# Side-chain edits in a minibinder against para-aminobenzoate synthase component I

The site on bacterial para-aminobenzoate synthase component I mixes exposed hydrophobic side chains with acidic, basic and neutral polar groups. A binder had to cover the former while compensating the latter for lost water. The starting design was a helical minibinder of 90 residues.

Target sequence: MKNPTLIEPKSYNFLSINEFLTNFNDYYNKSIPFIFTIDFDIKHFYLEKLQNLITNDNVLFNFNGITNHSSMFKIDKNLYLKKFPIDYESYLKKFEIVQSHLKQGDSYLLNLTAPTKIETNLSLKEIYLLSNSKYKLYFYGIFTFFSPETFITIEDSIIKTHPMKGTIDSSIPNAKEVLLNDEKELAEHITVVDLLRNDLNMVSKKVTVTNFRYFSEINLNNKKIYQTSTEIVGNIKSSYQKNIAELIIRLLPAGSVTGAPKKKTVDIIKSVETYERFFYTGISGLFDGKILDTCVNIRYIEKTQDDLYYKSGGGITVYSNPINEYNELIEKVYVPISRNYKA

Starting binder: MASFEESKKKIKKIFKKIMKLFKKGDDDDDYAEEKFELIIEFLKEFKTIKENFSKEKVSEVTKELKKQAKKKFDDDDDYAIIFKKILDYI

Predicted complex (target, then binder):
């Protein structure tokens, strides 16, 4: 069977930036529920009212329990997933260019990514349905993601973000204590917190840390890890309270998928990465009429012609080991499966 | 082994550099690597103090560092809150 011709961008009803800003703010200020997604380059905008998606087969979502499809849906198949990643030598060339920029001080932290071709016995929609994550979206057979990472949340003119930095394998004896006592990890975490604090100060006042370096548990396919996060909160500036769409654009691209300093790092990423991220590492969000909840579009699979590509990567510093970062990129190529999945 | 007064003087100097850099870098994120390096230096020195001196002396150092942060930043400045959280954490 031939791959269905990818629908032209206009056939997905992508909006111009001005249409996106206008519709977003109109719906938000009227408490009309909607979902949206924005690509990494901030060139493609999708936005639709939730009421128009109740029986939609082309756009499926589950954002923190808010969904347009049955939660009892099951796929009674074993997932087969074969990976064809970028070869190490090609990755190393990109890594070394990034390292050169880091050593010169052009950037301190850079999110370097690559696509991995995958083969699977499941369709893109079936992968979406099988996956278990805090945020997931299936879009017109073009892409799906199943993201664990919140970008920002907004409720009652209060904005929150939760920078995540620092992980450890839960099977390591005294894993939490080992991570907490690692000075390098603490310094990296503090640096990321400062970066996100600066971002929030652009759009809010009285920015404060309410919960510093708290643990959460993340299930990888064959192991559990502990991850540390910090909660940062701000009061949205009056100039943005009726213009939340502009607030979101002001904060993009997300720092966790770019690096520090943001503008210089984005320029390096574009010069080094030889592929288009598209919606990978963009953001998506759902407004339920009261709470705006948004995520970073990671754990992402895209269909190009008849092939599927899983896009992944990680943050690179001057201290990064290229073999470790390469292996991590490959290890991230997996689908977190629901407990309701049966072999 | 450095004396307590020498160690206290050293860590206060490092912390002063950190606060100056964070206040300066509030308008310019080009300082991210320098911030990271100074934080590492600070954390290593604080660990040395914790290992070599009594709990009461460590508490004295922490109190003095909090006073430095308070003098450098207004009470409602987000840096004052952040440095207090870091000092309570370590």
């Amino acid at each position: 069977m031939k791959n269905p011709t990818l629908i032209e961008p206009k056939s997905y009803n992508f909006l111009s930036i001005n249409e996106f800003l206008t519709n977003f703010n109109d719906y938000y200020n009227k408490s009309i529920p909607f979902i949206f997604t924005i690509d990494f380059d901030i060139k493609h905008f999708y936005l639709e009212k939730l009421q128009n998606l109740i029986t939609n087969d082309n756009v499926l979502f589950n954002f923190n329990g808010i969904t347009n499809h049955s939660s009892m849906f099951k796929i009674d198949k074993n997932l087969y997933l074969k990976k064809f990643p970028i070869d190490y030598e090609s990755y190393l060339k990109k890594f070394e260019i990034v390292q050169s920029h880091l050593k010169q001080g052009d950037s301190y932290l850079l999110n370097l990514t690559a696509p991995t071709k995958i083969e699977t016995n499941l369709s893109l929609k079936e992968i979406y349905l099988l996956s278990n994550s805090k945020y997931k979206l299936y879009f017109y057979g073009i892409f799906t993601f199943f993201s664990p990472e919140t970008f920002i949340t907004i409720e009652d003119s209060i904005i929150k973000t939760h920078p995540m930095k620092g992980t450890i394998d839960s099977s390591i004896p005294n894993a939490k204590e080992v991570l907490l006592n690692d000075e390098k990890e603490l310094a990296e975490h503090i640096t990321v917190v400062d970066l996100l604090r600066n971002d929030l100060n652009m759009v809010s006042k009285k920015v404060t840390v309410t919960n510093f370096r708290y643990f959460s548990e993340i299930n990888l396919n064959n192991k559990k890890i502990y991850q540390t996060s910090t909660e940062i909160v701000g009061n949205i500036k009056s100039s943005y309270q009726k213009n939340i769409a502009e607030l979101i654009i002001r904060l993009l691209p997300a720092g966790s998928v770019t690096g520090a300093p943001k503008k210089k790092t984005v320029d390096i990423i574009k010069s080094v990465e030889t592929y288009e991220r598209f919606f990978y590492t963009g953001i998506s969000g759902l407004f339920d009429g009261k709470i705006l909840d948004t995520c970073v579009n990671i754990r992402y699979i895209e269909k190009t012609q008849d092939d599927l590509y899983y896009k992944s990567g990680g943050g690179i510093t001057v201290y990064s080991n290229p073999i470790n970062e390469y292996n991590e990129l490959i290890e991230k190529v997996y689908v977190p499966i629901s407990r309701n999945y049966k072999a | 082994m450095a004396s307590f007064e020498e160690s206290k003087k050293k860590i206060k100097k490092i912390f002063k550099k950190i606060m100056k850099l964070f206040k300066k870098g509030d308008d310019d994120d080009d300082y991210a690597e320098e911030k990271f390096e100074l934080i590492i230096e600070f954390l290593k020195e604080f660990k040395t103090i914790k290992e070599n001196f009594s709990k009461e002396k460590v508490s004295e150092v922490t109190k003095e560092l909090k006073k430095q942060a308070k003098k450098k930043f207004d009470d409602d400045d987000d840096y004052a809150i952040i440095f207090k959280k870091i000092l309570d954490y370590i």

All structures, gains, losses and neutral effects described here were computed rather than measured.

## Step 1. Phe22Pro and Tyr89Ile

Binder Phe22, in helix 1, lay against target Asp194. Tyr89, in helix 4, contacted target Leu180, Leu186, Phe212 and Arg213, hydrogen-bonding to the last. After Phe22Pro and Tyr89Ile, the binder showed a predicted loss in affinity, and the starting design was retained. No reliable binding arrangement emerged. Proline may have distorted the helix, and isoleucine lacked tyrosine's ring and hydroxyl.

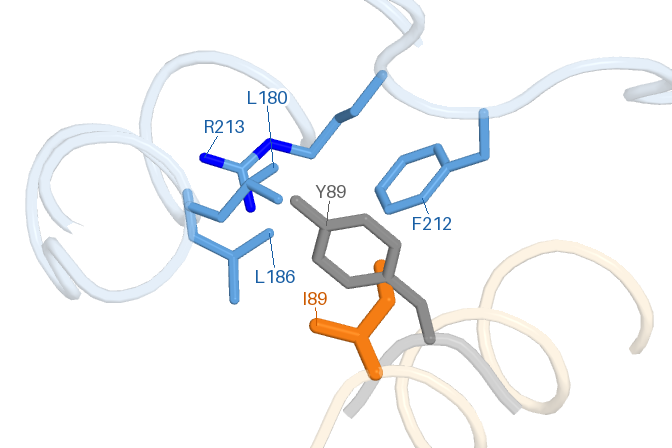
Tyr89Ile near target Leu180, Leu186, Phe212 and Arg213, with the old side chain gray, the new one orange and target residues blue. Only one of the repeated predictions is pictured each time, with dashes for its possible hydrogen bonds; a bond that most other predictions lack is treated as absent in the text.

## Step 2. Phe36Asn and Ile81Ser

Binder Phe36, in helix 2, contacted target Tyr108, Ala187, Glu188 and Tyr319, while Ile81, in helix 4, grazed target Thr208 and Val209. Calculations indicated that Phe36Asn with Ile81Ser favored complex formation, and both were kept. Asn36 hydrogen-bonded to Tyr108, and Ser81 to the Val209 backbone. Either change may have helped by satisfying a polar target group.

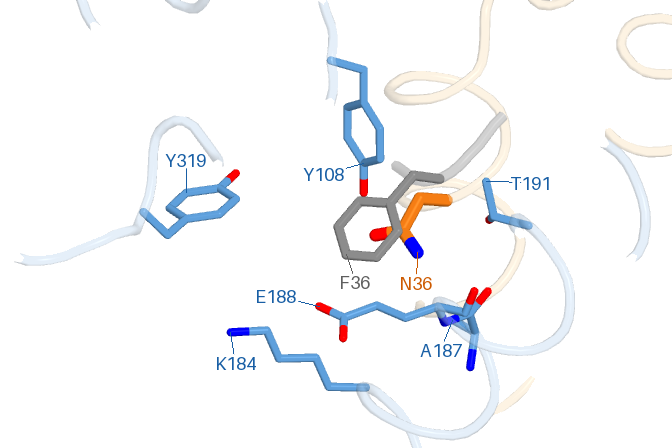
Phe36Asn with target Tyr108, Ala187, Glu188, Thr191 and Tyr319.

## Step 3. Phe22Asn, Asp26Ser and Asp29Met

Binder Phe22 rested on target Asp194. In the following loop, Asp26 formed a salt bridge with target Arg197, and Asp29 contacted target Leu195, Pro261 and the Lys262 backbone. Phe22Asn, Asp26Ser and Asp29Met were predicted to make binding less potent than in the best design so far, and were discarded. Met29 reached target Gly105, Asp106 and Pro261, but Asn22 hardly met Asp194 and the salt bridge disappeared. These losses may have outweighed the new packing.

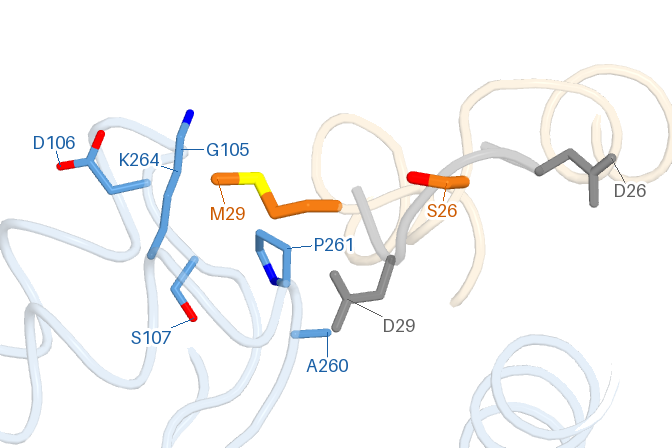
Asp29Met and Asp26Ser near target Gly105, Asp106, Pro261 and Lys264, with the old binder overlaid on the new pose.

## Step 4. Ile39Tyr

Binder Ile39, in helix 2, sat against target Ala187 and Ile190. Ile39Tyr reinforced the modelled interaction and was carried forward. Tyrosine preserved both contacts and added a hydrogen bond to target Asp194. It probably suited this position because its ring covered nonpolar surface while its hydroxyl reached the neighboring carboxylate.

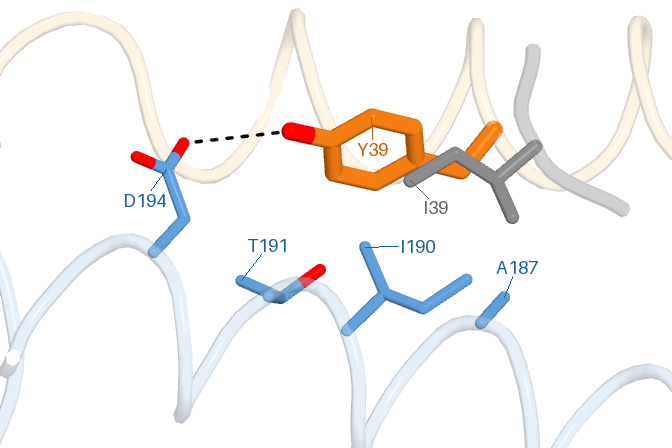
Ile39Tyr with target Ala187, Ile190, Thr191 and Asp194.

## Step 5. Asp29Gly

Binder Asp29 touched target Pro261 and hydrogen-bonded to the target's Lys262 backbone. After Asp29Gly, computed affinity was on a par with the best design so far, which stayed unchanged. Gly29 made only glancing contacts, but binder Asp28 took over the contacts with Pro261 and Lys262, apparently compensating.

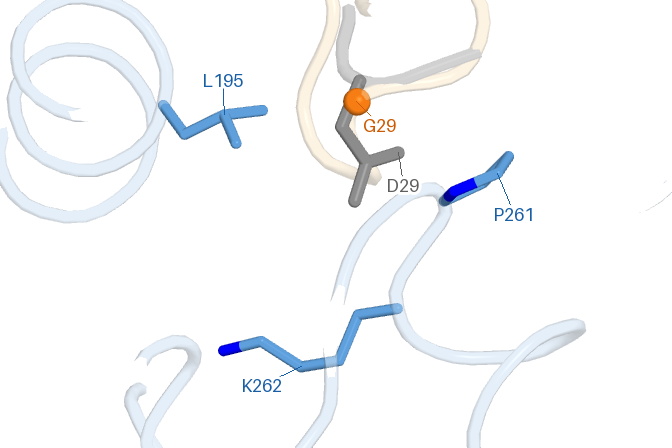
Asp29Gly with target Leu195, Pro261 and Lys262.

## Step 6. Lys23Pro, Asp28Asn and Asp30Glu

Binder Lys23, in helix 1, had no stable target contact, and loop residue Asp30 brushed target Pro261. Asp28 contacted target Asn198 and paired with Arg197, close to the like-charged Asp194. Calculations indicated that Lys23Pro, Asp28Asn and Asp30Glu together were neutral toward complex formation, and none was adopted. Asn28 only skimmed Asn198, and the other two made no lasting contact. Removing an attraction and a repulsion together may have balanced out.

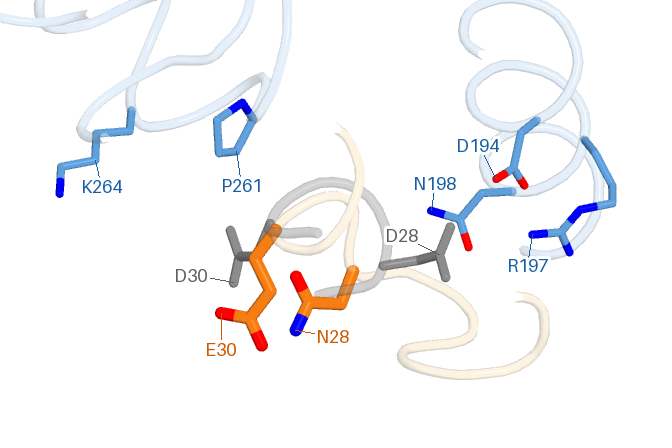
Asp28Asn and Asp30Glu near target Asp194, Arg197, Asn198, Pro261 and Lys264.

## Step 7. Lys23Ile and Asn36Asp

Binder Lys23 remained disengaged, whereas Asn36 now hydrogen-bonded to target Tyr108, Thr191 and the Ala187 backbone. Lys23Ile with Asn36Asp was predicted to render the binder far less potent, and the pair was dropped. The complex could not be modelled with confidence. Aspartate probably removed a needed hydrogen-bond donor and placed negative charge near target Glu188, although Ile23 may also have contributed.

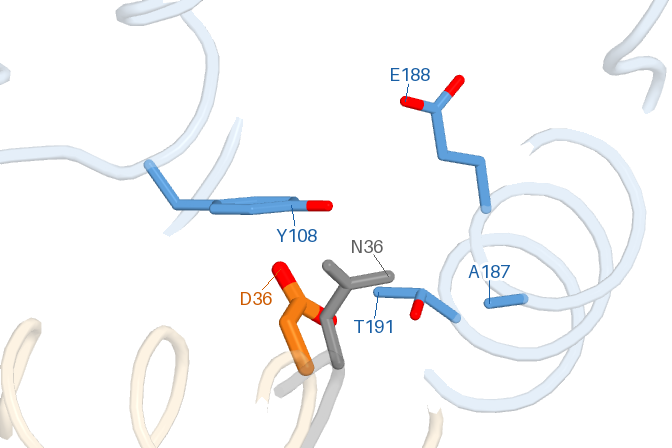
Asn36Asp overlaid on the earlier design's pose, with target Tyr108, Ala187, Glu188 and Thr191.

## Step 8. Glu33Lys, Asp78Ser and Lys85Ala

Binder Glu33, in helix 2, leaned on target Tyr108. In helix 4, Asp78 and Lys85 contacted target Val207 and Val209, respectively. With Glu33Lys, Asp78Ser and Lys85Ala, the computed interaction was strengthened, and all were kept. Lys33 still touched Tyr108, Ser78 hydrogen-bonded to target Arg197 and Asn201, and Ala85 contacted both Val209 and target Phe212. Smaller side chains may have seated helix 4 better, but no edit was tested separately.

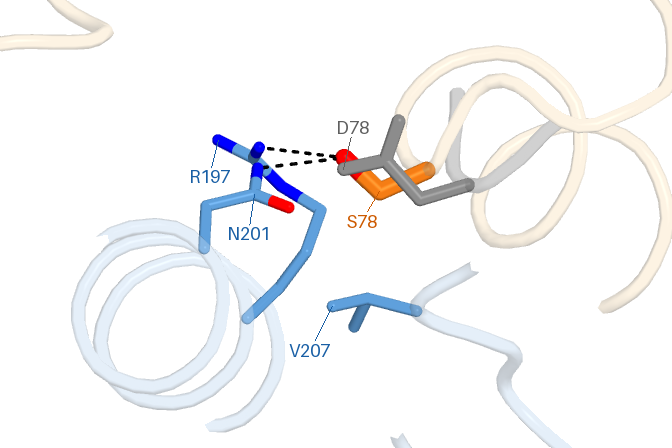
Asp78Ser with target Arg197, Asn201 and Val207.

## Step 9. Asn36His and Tyr79Phe

Binder Asn36 hydrogen-bonded to target Tyr108, Thr191 and the Ala187 backbone, and Tyr79, in helix 4, lay on target Arg197. After Asn36His and Tyr79Phe, the binder showed a predicted gain in affinity and became the best design so far. His36 kept the bonds to Tyr108 and Thr191 and packed against target Ala187 and Glu188, while Phe79 scarcely reached Arg197. Histidine plausibly combined ring packing with hydrogen bonding, though its effect was not isolated.

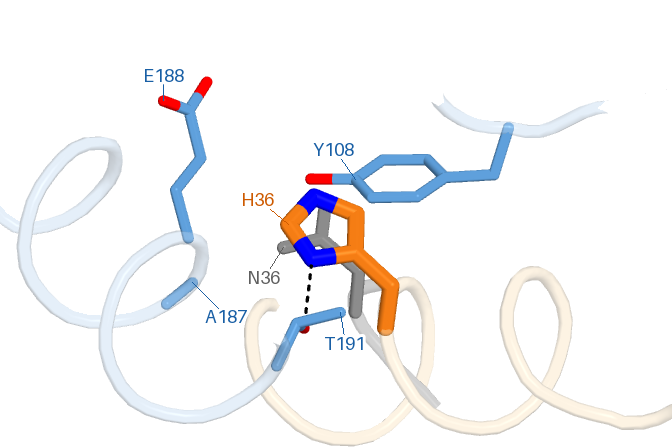
Asn36His with target Tyr108, Ala187, Glu188 and Thr191.

## Step 10. Asp27Gly and Ile86Leu

Binder loop residue Asp27 touched target Met202, formed a salt bridge with Arg250 and bonded through its backbone to Asn198. Ile86, in helix 4, contacted target Ile190 and Phe212. Calculations indicated that Asp27Gly with Ile86Leu disfavored complex formation, so neither was retained. Leu86 additionally reached target Leu186, but Gly27 kept only the backbone bond. The lost salt bridge or a looser loop may have been responsible.

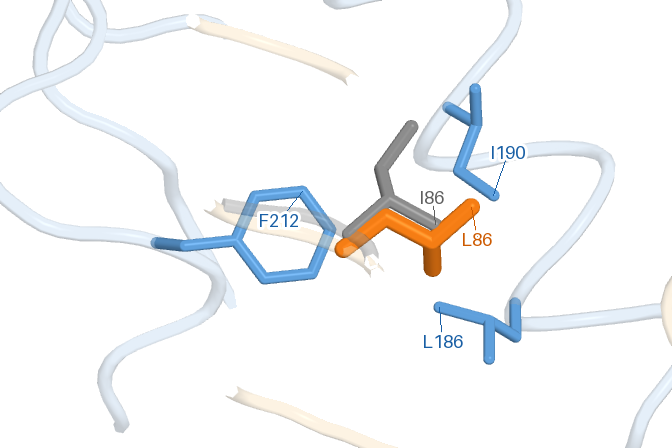
Ile86Leu with target Leu186, Ile190 and Phe212.

## Step 11. Ser78Thr, Ser81Val and Tyr89Leu

Binder Ser78 hydrogen-bonded to target Arg197 and Asn201, and Ser81 to the target's Val209 backbone. Tyr89 covered target Leu186 and Phe212 and bonded to Arg213. Ser78Thr, Ser81Val and Tyr89Leu left the binder far less potent in the predictions, and were set aside. Thr78 and Val81 still touched Arg197 and Val209, and Leu89 hardly reached Arg213. All those hydrogen bonds vanished, which probably loosened helix 4 along its length.

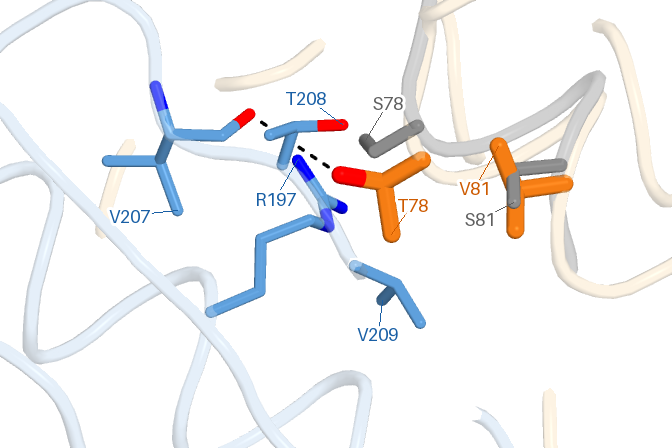
Ser78Thr and Ser81Val with target Arg197, Val207, Thr208 and Val209, the old binder overlaid on the new pose.

## Step 12. Asp30Asn and Lys47Arg

Binder Asp30 grazed target Pro261, and Lys47, in helix 2, formed a salt bridge with target Glu183. Asp30Asn and Lys47Arg left the modelled interaction essentially undisturbed and were not carried forward. Asn30 remained peripheral and Arg47 preserved the bridge, suggesting that either basic residue could serve.

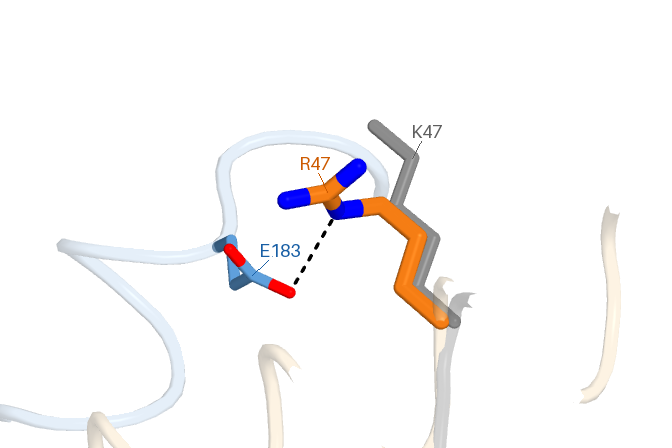
Lys47Arg with target Glu183.

## Step 13. Lys35Arg and Ser81Asn

Binder Lys35, in helix 2, paired with target Asp194 near the like-charged Arg197. Ser81 contacted target Thr208 and bonded to the Val209 backbone. After Lys35Arg and Ser81Asn, predicted affinity roughly matched the best design so far, which was retained. Arg35 kept both charge interactions, and Asn81 bonded to the target's Val207 backbone instead. Each apparently filled its predecessor's role.

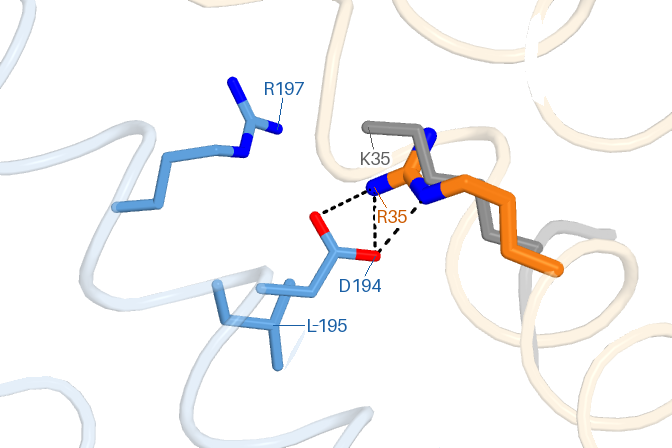
Lys35Arg with target Asp194, Leu195 and Arg197.

## Step 14. Asp29Gly and Ile82Leu

Binder Asp29 now touched target Leu195, and Ile82, in helix 4, contacted target Val193, Asp194 and Val209. Calculations indicated that Asp29Gly with Ile82Leu favored complex formation, and both were adopted. Leu82 exchanged Val193 for target Arg197. Gly29 made light contacts, and binder Asp28 again engaged target Pro261 and Lys262. The neutral result in step 5 hinted that leucine mattered more, but the surrounding sequence had since changed.

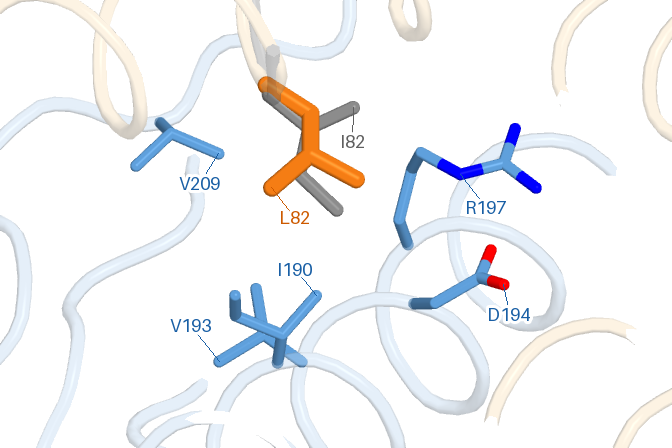
Ile82Leu with target Ile190, Val193, Asp194, Arg197 and Val209.

## Step 15. Phe79Met and Tyr89His

Binder Phe79 skimmed target Arg197, while Tyr89 contacted target Leu186, Phe212 and Arg213, hydrogen-bonding to the last. Phe79Met with Tyr89His was predicted to make binding less potent, and was discarded. Both replacements kept the same partners, so their contacts did not explain the decline. Elsewhere, binder Phe22 lost contact with Arg197, and Asp28 with target Lys263.

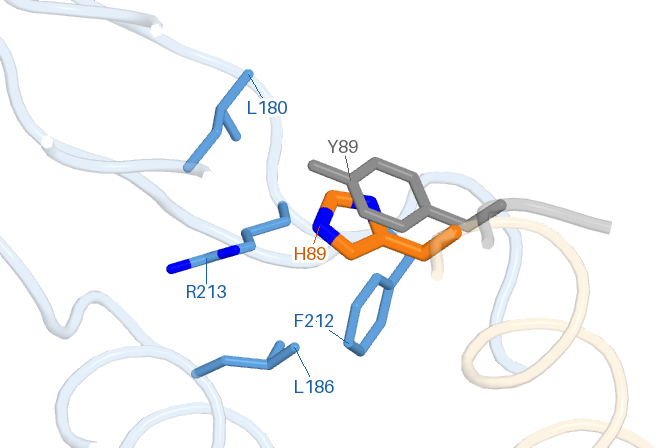
Tyr89His with target Leu180, Leu186, Phe212 and Arg213.

## The resulting design

The best design overall came from step 14. It carried Asp29Gly, Glu33Lys, Phe36His, Ile39Tyr, Asp78Ser, Tyr79Phe, Ile81Ser, Ile82Leu and Lys85Ala, and was predicted to bind far better than the start, through a confidently modelled interface.

Final binder: MASFEESKKKIKKIFKKIMKLFKKGDDDGDYAKEKHELYIEFLKEFKTIKENFSKEKVSEVTKELKKQAKKKFDDDDSFASLFKAILDYI

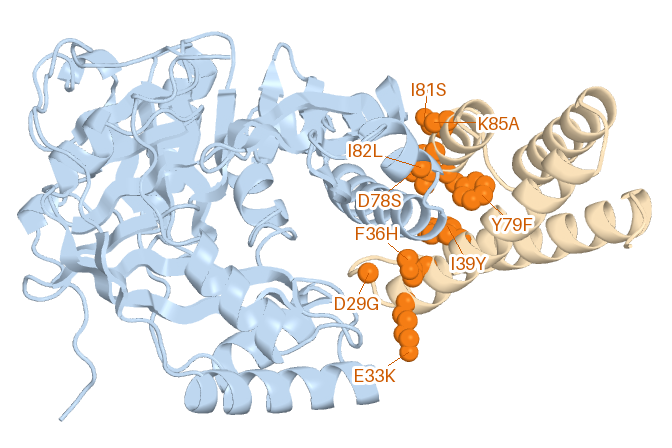
The final complex, with the target pale blue, the binder pale orange and side chains differing from the start as orange spheres.

## What the predictions favored

On binder helix 2, the predictions favored an uncharged hydrogen-bonding residue at 36, facing target Tyr108 and Thr191, and tyrosine at 39, spanning target Ile190 and Asp194. Only that tyrosine produced a gain as a lone edit. Lysine or arginine suited binder positions 35 and 47, opposite target Asp194 and Glu183.

On helix 4, favored designs had serine at 78 for target Arg197 and Asn201, and serine or asparagine at 81 for the target backbone. Binder Leu82, Ala85, Ile86 and Tyr89, with Leu43 from helix 2, covered the hydrophobic surface formed by target Leu186, Ile190, Val209 and Phe212. Binder positions 29 and 30 appeared more tolerant.

Disfavored designs replaced binder Phe22 or Tyr89, removed the acid at 26 or 27, put aspartate at 36, or put β-branched residues at 78 and 81. Each of these changes came with other edits, so the individual cautions remained provisional.